Researcher: The surface in question is a largely helical stretch near the N terminus of a HEAT repeat domain-containing protein from Nitrososphaerota. The binder is a 68-residue minibinder.

Target sequence: MTFGSKAAVNIIQILANLPDFLREPILRKKLKEYYTFDESDKRETIAMALNAASSIQAEKLAVLAKTWMEVLSEFDTNRIVLMLRLYCEEILKDHSLIEKLNIDCLIHAFMTLDEVKKQKFIDCLKEAMLSVPNRHKIIEMMPAAAIGILEMK

Starting binder: MSERERRRLKRELIREATRRLKEIANSGPEDEEEFDESVSGMTEEDLYNMLSFLDSDDAKFILSIMNQ

In silico complex, binder last:
């Protein structure tokens, strides 16, 4: 069962307000569930997540994004690449999904990860972007700090 | 529904949210204060959305009564 857009915003706010020891296992459970969905439900979930994330405060987004990245890094690279590719594809379909998103917040959350996790995400994002047509349009939407991160070695 | 009954049902939702979150977190009583603060501040809408997200059938039933 999928959530409506208003419910998704509320759930994301609640998750951001929970302490880490509650937020982390909830996100782990839901990410495991996500990978059992068929492709259309996976894409719908991503679109709802992007819309909800663009609607919440920067501080809440940063907290949630950090936990999401920490938990997602536990998955194998094929699964991480799949999720990132689908995010890229949904953004290419509808640029409004990223126009209101606080990318600087996401970068700050990313920078709190340990170096192994950062590199894993960078490698997976590069692979995901190479797999989509028109990836240059995604790069055009990125702030300079994000581009610098992608060129980290 | 009366205001007294609504308050009782909200207390039941808070108890179910507490139970379900502790079950998912696999946590003990050491975190009780921080946990209680997180849950006690939730509105009825917060509890509904959270418990639906966590697949709690008991909460769905209680909320269906409250929304009648």
């Amino acid at each position: 069962m999928t959530f409506g857009s208003k419910a998704a915003v509320n759930i994301i706010q609640i998750l951001a307000n929970l302490p880490d020891f509650l937020r982390e296992p909830i996100l782990r459970k839901k990410l495991k569930e996500y990978y059992t969905f068929d492709e259309s439900d996976k894409r719908e979930t991503i679109a709802m997540a992007l819309n909800a994330a663009s609607s919440i405060q920067a501080e809440k987004l940063a907290v949630l994004a950090k936990t999401w990245m920490e938990v997602l890094s536990e998955f194998d690279t094929n699964r991480i690449v799949l999720m990132l590719r689908l995010y890229c594809e949904e953004i290419l379909k509808d640029h409004s999904l990223i126009e209101k998103l606080n990318i600087d917040c996401l970068i700050h959350a990313f920078m709190t990860l340990d170096e192994v996790k950062k590199q894993k995400f960078i490698d997976c994002l590069k692979e995901a972007m190479l797999s989509v047509p028109n990836r240059h349009k995604i790069i055009e939407m990125m702030p300079a700090a994000a581009i610098g991160i992608l060129e980290m070695k | 529904m009366s205001e007294r009954e609504r308050r009782r049902l909200k207390r039941e939702l808070i108890r179910e949210a507490t139970r379900r979150l502790k079950e998912i977190a696999n946590s003990g009583p050491e975190d009780e204060e921080e946990f209680d603060e997180s849950v006690s501040g939730m509105t009825e809408e917060d509890l509904y959305n959270m418990l639906s997200f966590l697949d709690s059938d008991d909460a769905k039933f209680i909320l269906s009564i409250m929304n009648q």

How do the two fit together?

Modeller: The starting design has no reliably predicted placement. All structures here, and all verdicts on whether binding rises, falls or holds, are computed rather than measured. Substitutions are always in the binder, and each mutant is built on and compared with the running best.

Researcher: What does R20->E + A25->S + D31->L + F35->M do?

Modeller: The predicted effect is positive, and this becomes the running best. The binder now has a defined position, with L31 in its second helix against target F21, and M35 against target F21 and L22. In the first helix, S25 grazes the target and E20 makes no lasting contact. Replacing a charge with leucine plausibly suits this greasy patch, but the four substitutions share the credit.

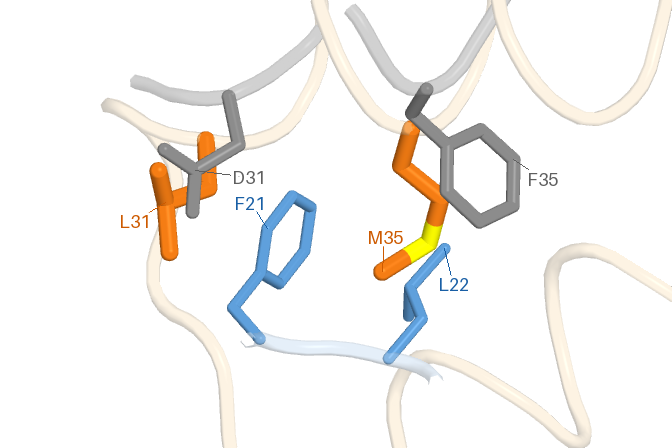
F35->M and D31->L beside target F21 and L22, with old side chains gray, new ones orange and target residues blue. Throughout, dashed lines are the polar contacts of just the one model drawn; some don't hold up in repeat predictions, and the text doesn't count them.

Researcher: And N49->H + M50->F, in the third helix?

Modeller: The pair is expected to help and is carried forward. H49 retains the asparagine's hydrogen bond to target N10 and now rests on A7. Where methionine met only target I14, F50 spans I14, L18 and I26, suggesting that a broad ring fills this hydrophobic area better. Binder E45 also gains a salt bridge to target K6, while F53 loses touch with target I26.

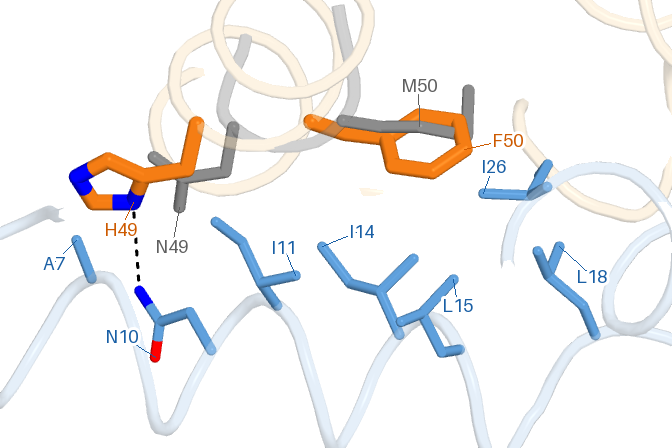
N49->H and M50->F with target A7, N10, I14, L18 and I26.

Researcher: What about I62->V, in the fourth helix?

Modeller: It is computed to be strongly unfavorable, and is dropped. The binder no longer has a dependable placement. I62 makes no persistent contact with the target, so the contacts don't explain this.

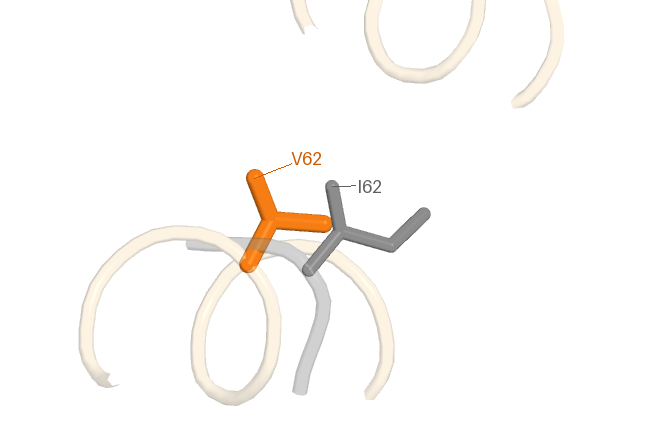
I62->V, with no target residue near enough to draw.

Researcher: How does L31->Q fare?

Modeller: The modelled interface deteriorates sharply, so leucine stays. L31 lies against target F21, whereas the glutamine mutant cannot be placed with confidence. A polar amide may be a poorer partner for that ring, though this inference covers only the present background.

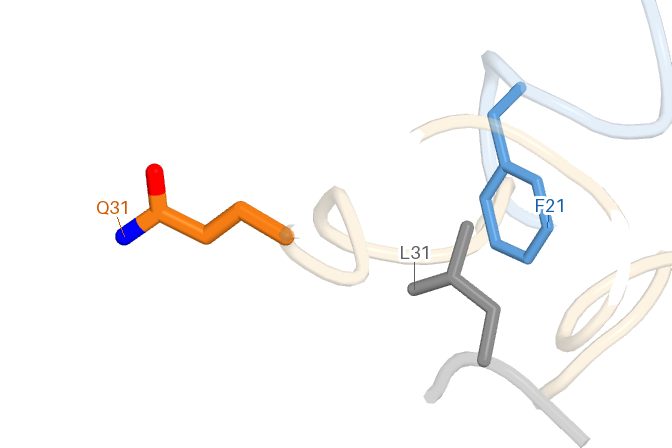
L31->Q beside target F21, overlaid on the earlier design's pose.

Researcher: And S38->L + M42->V?

Modeller: They are expected to hurt badly, and neither is kept. Both replace glancing contacts with closer ones: L38 in the second helix meets target L18, and V42 in the following loop meets I14. Binder S25 and D46 gain contacts too, but L31, E34 and M35 all come off target F21. Losing that cluster probably outweighs the gains.

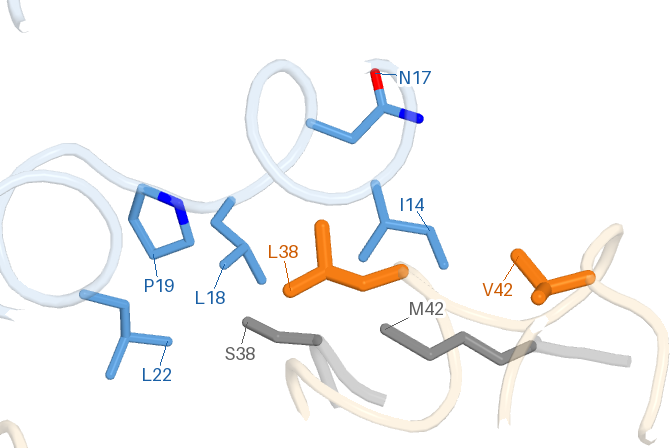
S38->L and M42->V near target I14, L18, P19 and L22.

Researcher: What happens with L31->M + D46->M + F53->M + L54->F?

Modeller: The predicted effect is neutral, leaving the running best unchanged. M31, M46 and F54 keep their predecessors' partners, target F21, I14 and I26 respectively. M53 holds target I11 and K30 and adds I26, but lacks the phenylalanine's contacts with F3 and L15 and its backbone hydrogen bond to K30. Small gains and losses elsewhere may even out.

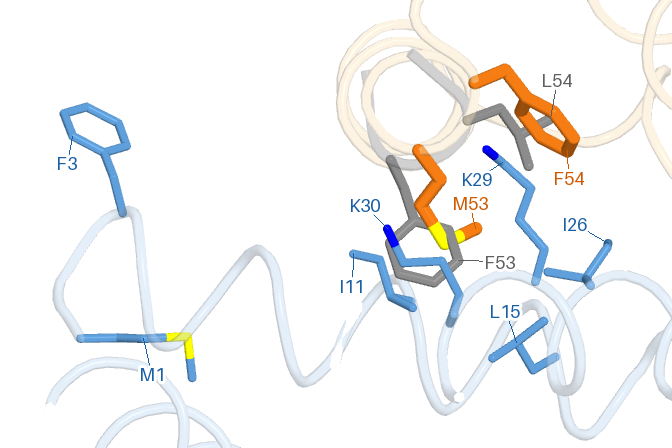
F53->M and L54->F near target F3, I11, L15, I26 and K30.

Researcher: And L31->I + E34->I + E45->D + D46->V?

Modeller: The predicted effect is strongly negative, so the set is discarded. No trustworthy placement remains. In the running best, L31 and E34 touch target F21, E45 pairs with K6, and D46 lies on I14. Aspartate may be too short for the salt bridge, and three beta-branched residues may strain the helices, but no single cause is isolated.

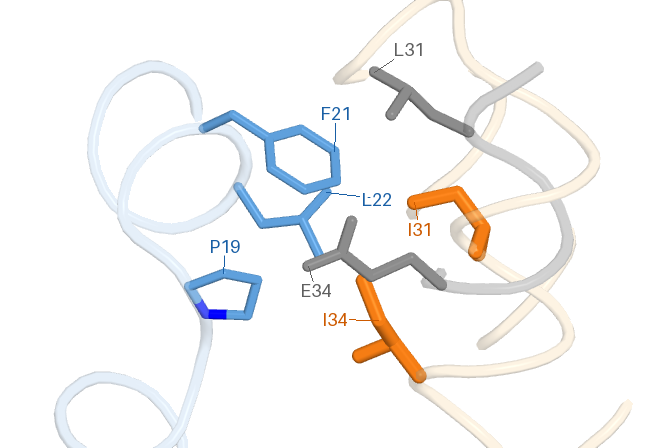
E34->I and L31->I near target P19, F21 and L22.

Researcher: What of S25->N + E34->D?

Modeller: This mutant is computed to be much less favorable and is set aside. Its position on the target is uncertain. S25 skims target F21, L22 and P25, where asparagine might crowd, and aspartate might fall short of F21, which E34 reaches. Either could be responsible.

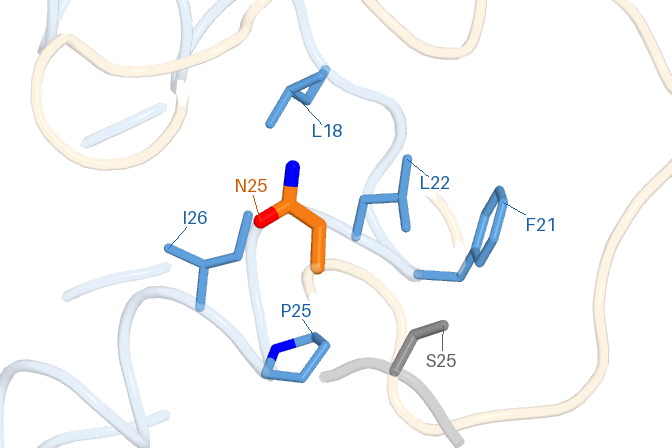
S25->N near target F21, L22 and P25, overlaid on the earlier design's pose.

Researcher: And F50->G?

Modeller: It is expected to hurt severely, so phenylalanine stays. The ring that bridges target I14, L18 and I26 is gone, and so is any reliable placement. Glycine presumably leaves a hydrophobic gap and may also loosen the third helix.

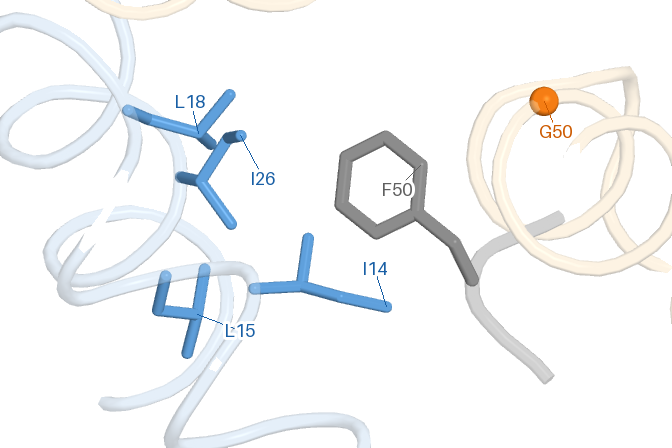
F50->G with target I14, L15, L18 and I26, overlaid on the earlier design's pose.

Researcher: What does S27->P do, in the loop after the first helix?

Modeller: The modelled interface improves, giving a new running best. Serine only brushes target F21, while proline sits against it, as prolines often do with aromatic rings, and may also stiffen the loop. Binder S25 settles on target P25, E34 reaches P19, and E45 hydrogen-bonds to N10. Binder L54 eases off target I26, and D55 is no longer close to the like-charged target E33.

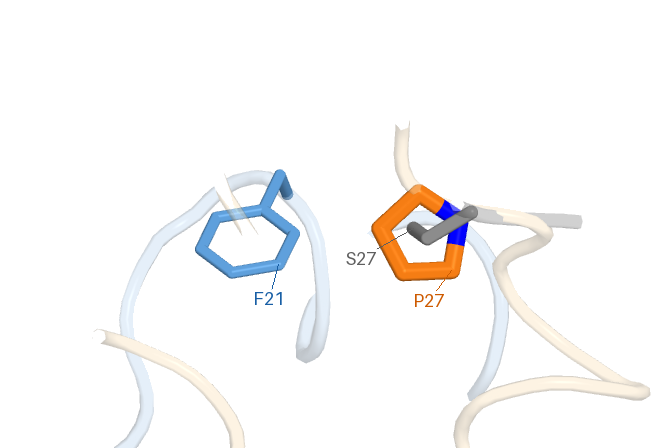
S27->P beside target F21.

Researcher: And D36->Y + D46->K?

Modeller: The pair is computed to be favorable and joins the running best. Position 36, in the second helix, makes no lasting target contact either way. K46 keeps the aspartate's contact with target I14, and its longer chain also lies along N10 and hydrogen-bonds to Q13. Binder M42 closes on target I14, and E45 and H49 on K6. Lysine is the more visible contributor, but is not tested alone.

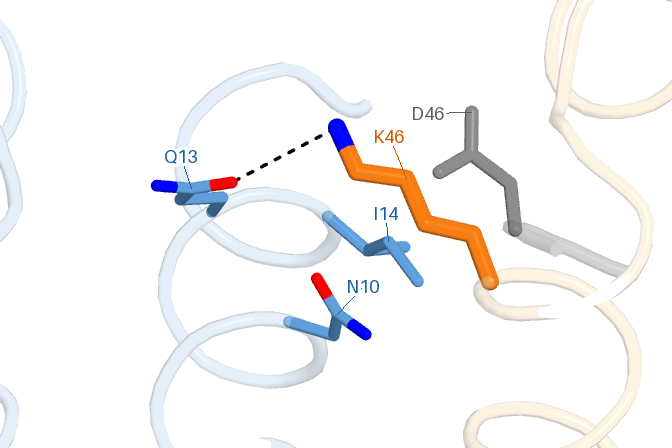
D46->K with target N10, Q13 and I14.

Researcher: How about L9->F + E33->R + K46->D + H49->D?

Modeller: The modelled interface holds about level, and nothing is adopted. Binder positions 9 and 33 stay clear of the target. D46 retains only target I14, while D49 gives up packing on K6 and N10 but keeps A7 and the N10 hydrogen bond. The lysine's extra contacts therefore look dispensable, at least in this combination.

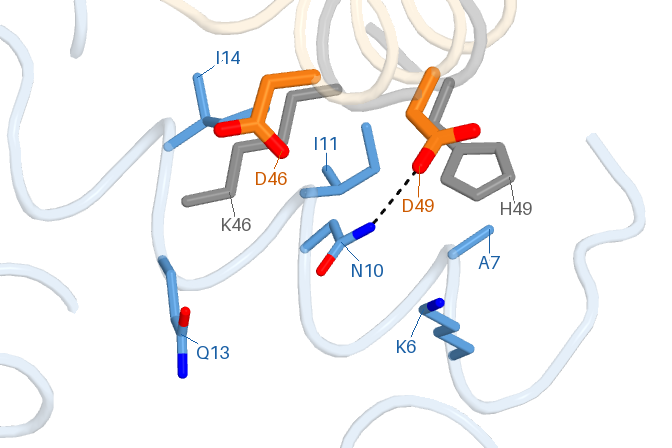
H49->D and K46->D near target K6, A7, N10, Q13 and I14.

Researcher: What about L31->Q + I62->V together?

Modeller: They are expected to make little difference, so the running best stands. Q31 lies on target F21 as leucine does, and V62, like isoleucine, stays off the target. Each was very damaging alone in the earlier background. Perhaps the substitutions adopted since, including P27 against F21, make the interface more forgiving.

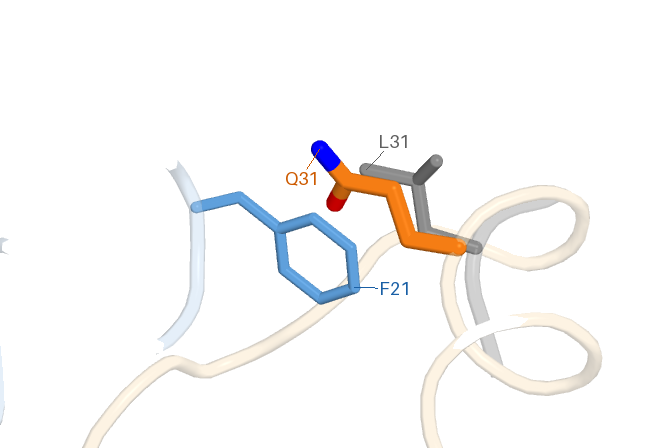
L31->Q beside target F21, in the mutant that also carries I62->V.

Researcher: And L31->Q + S52->Y?

Modeller: The predicted effect is negligible, and neither is retained. Glutamine again takes over the contact with target F21. Position 52, in the third helix, has no stable partner before or after, although binder Y48 and H49 now reach target F3.

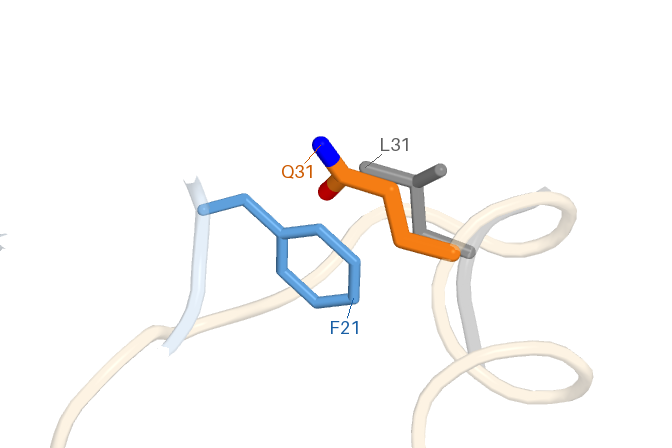
L31->Q beside target F21, in the mutant that also carries S52->Y.

Researcher: What comes of L31->M + E34->Q + F50->Y + L54->V?

Modeller: The modelled interface deteriorates greatly, and the mutant is rejected. It has no credible placement. Before the change, L31 touches target F21, E34 touches P19 and F21, and L54 grazes I26 and K29. Tyrosine at 50 could push a hydroxyl among target I14, L18 and I26, a plausible cost, but the other substitutions cannot be excluded.

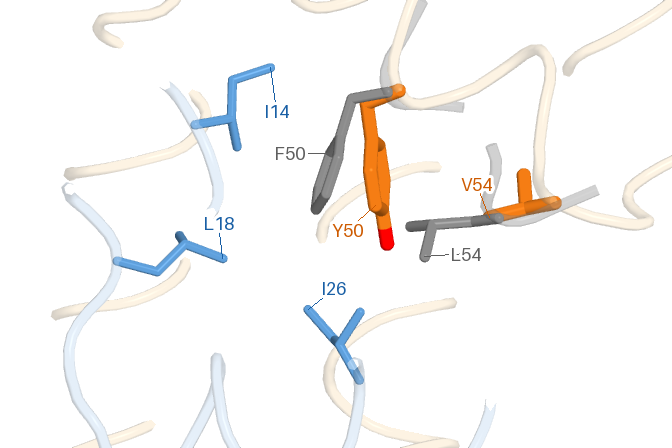
F50->Y and L54->V near target I14, L18 and I26, overlaid on the earlier design's pose.

Researcher: And M42->L?

Modeller: It is computed to be about neutral, so methionine stays. Leucine covers target I14 in its place, though binder F50 slips off target L18. Either hydrophobic side chain seems adequate in this loop.

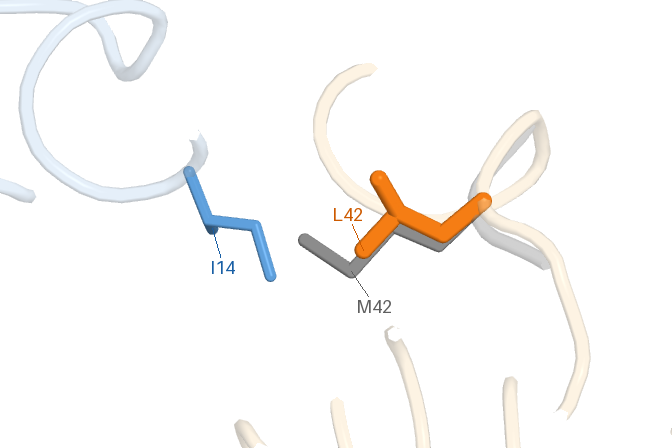
M42->L beside target I14.

Researcher: What does H49->T + F53->L do?

Modeller: The predicted effect is negative, and the pair is not kept. T49 preserves the contacts with target A7 and N10, hydrogen bond included, but trades K6 for I11. L53 holds target I11 and K30, with the backbone hydrogen bond, but loses F3 and L15. Binder M42 also leaves target I14, and K46 shifts from N10 toward Q13. Smaller side chains may cover this area less well, although M53 lost F3 and L15 in a neutral mutant, so that loss alone is not a sufficient explanation.

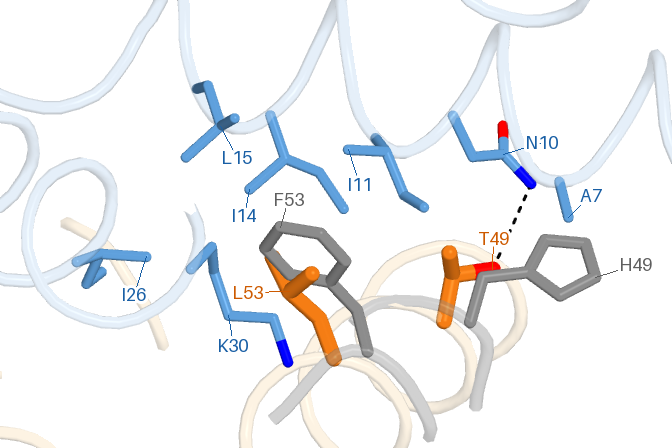
F53->L and H49->T near target A7, N10, I11, L15 and K30.

Researcher: Which design is best overall?

Modeller: The one carrying R20->E + A25->S + S27->P + D31->L + F35->M + D36->Y + D46->K + N49->H + M50->F. It is predicted to bind far better than the start, with a confidently modelled interface.

Final binder: MSERERRRLKRELIREATRELKEISNPGPELEEEMYESVSGMTEEKLYHFLSFLDSDDAKFILSIMNQ

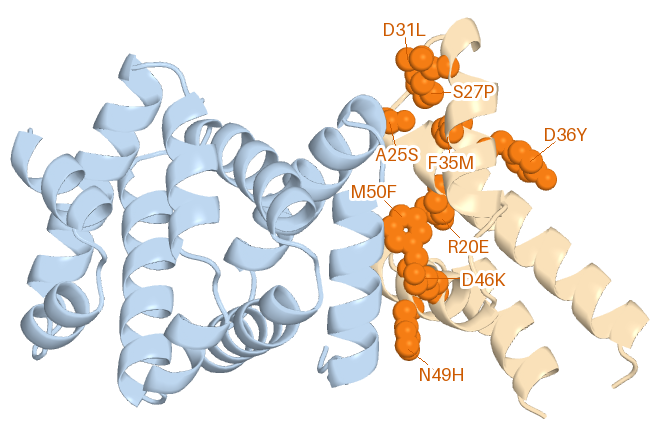
The final complex, with the target pale blue, the binder pale orange and side chains that differ from the start as orange spheres.

Researcher: So what does this target want from a binder?

Modeller: The predictions favor a hydrophobic core with a polar edge. Phenylalanine at binder position 50 spans target I14, L18 and I26, and another at 53 covers F3, I11, L15 and K30. Binder L21 and I24 add nonpolar cover around target I26, though neither was varied, and methionine or leucine at 42 suits I14.

They also favor surrounding target F21 with binder P27, L31, E34 and M35. Proline has the clearest individual support, while position 31 tolerates glutamine only in the later background. At the edge, the models favor glutamate at 45 opposite target K6 and a hydrogen-bonding side chain at 49 for N10. Lysine at 46 reaches target Q13 but appears optional.

The predictions argue against stripping the ring from position 50 and against extra packing that comes at the cost of target F21. They also urge caution with combinations that shorten E34 or E45, or shrink 49 and 53 together.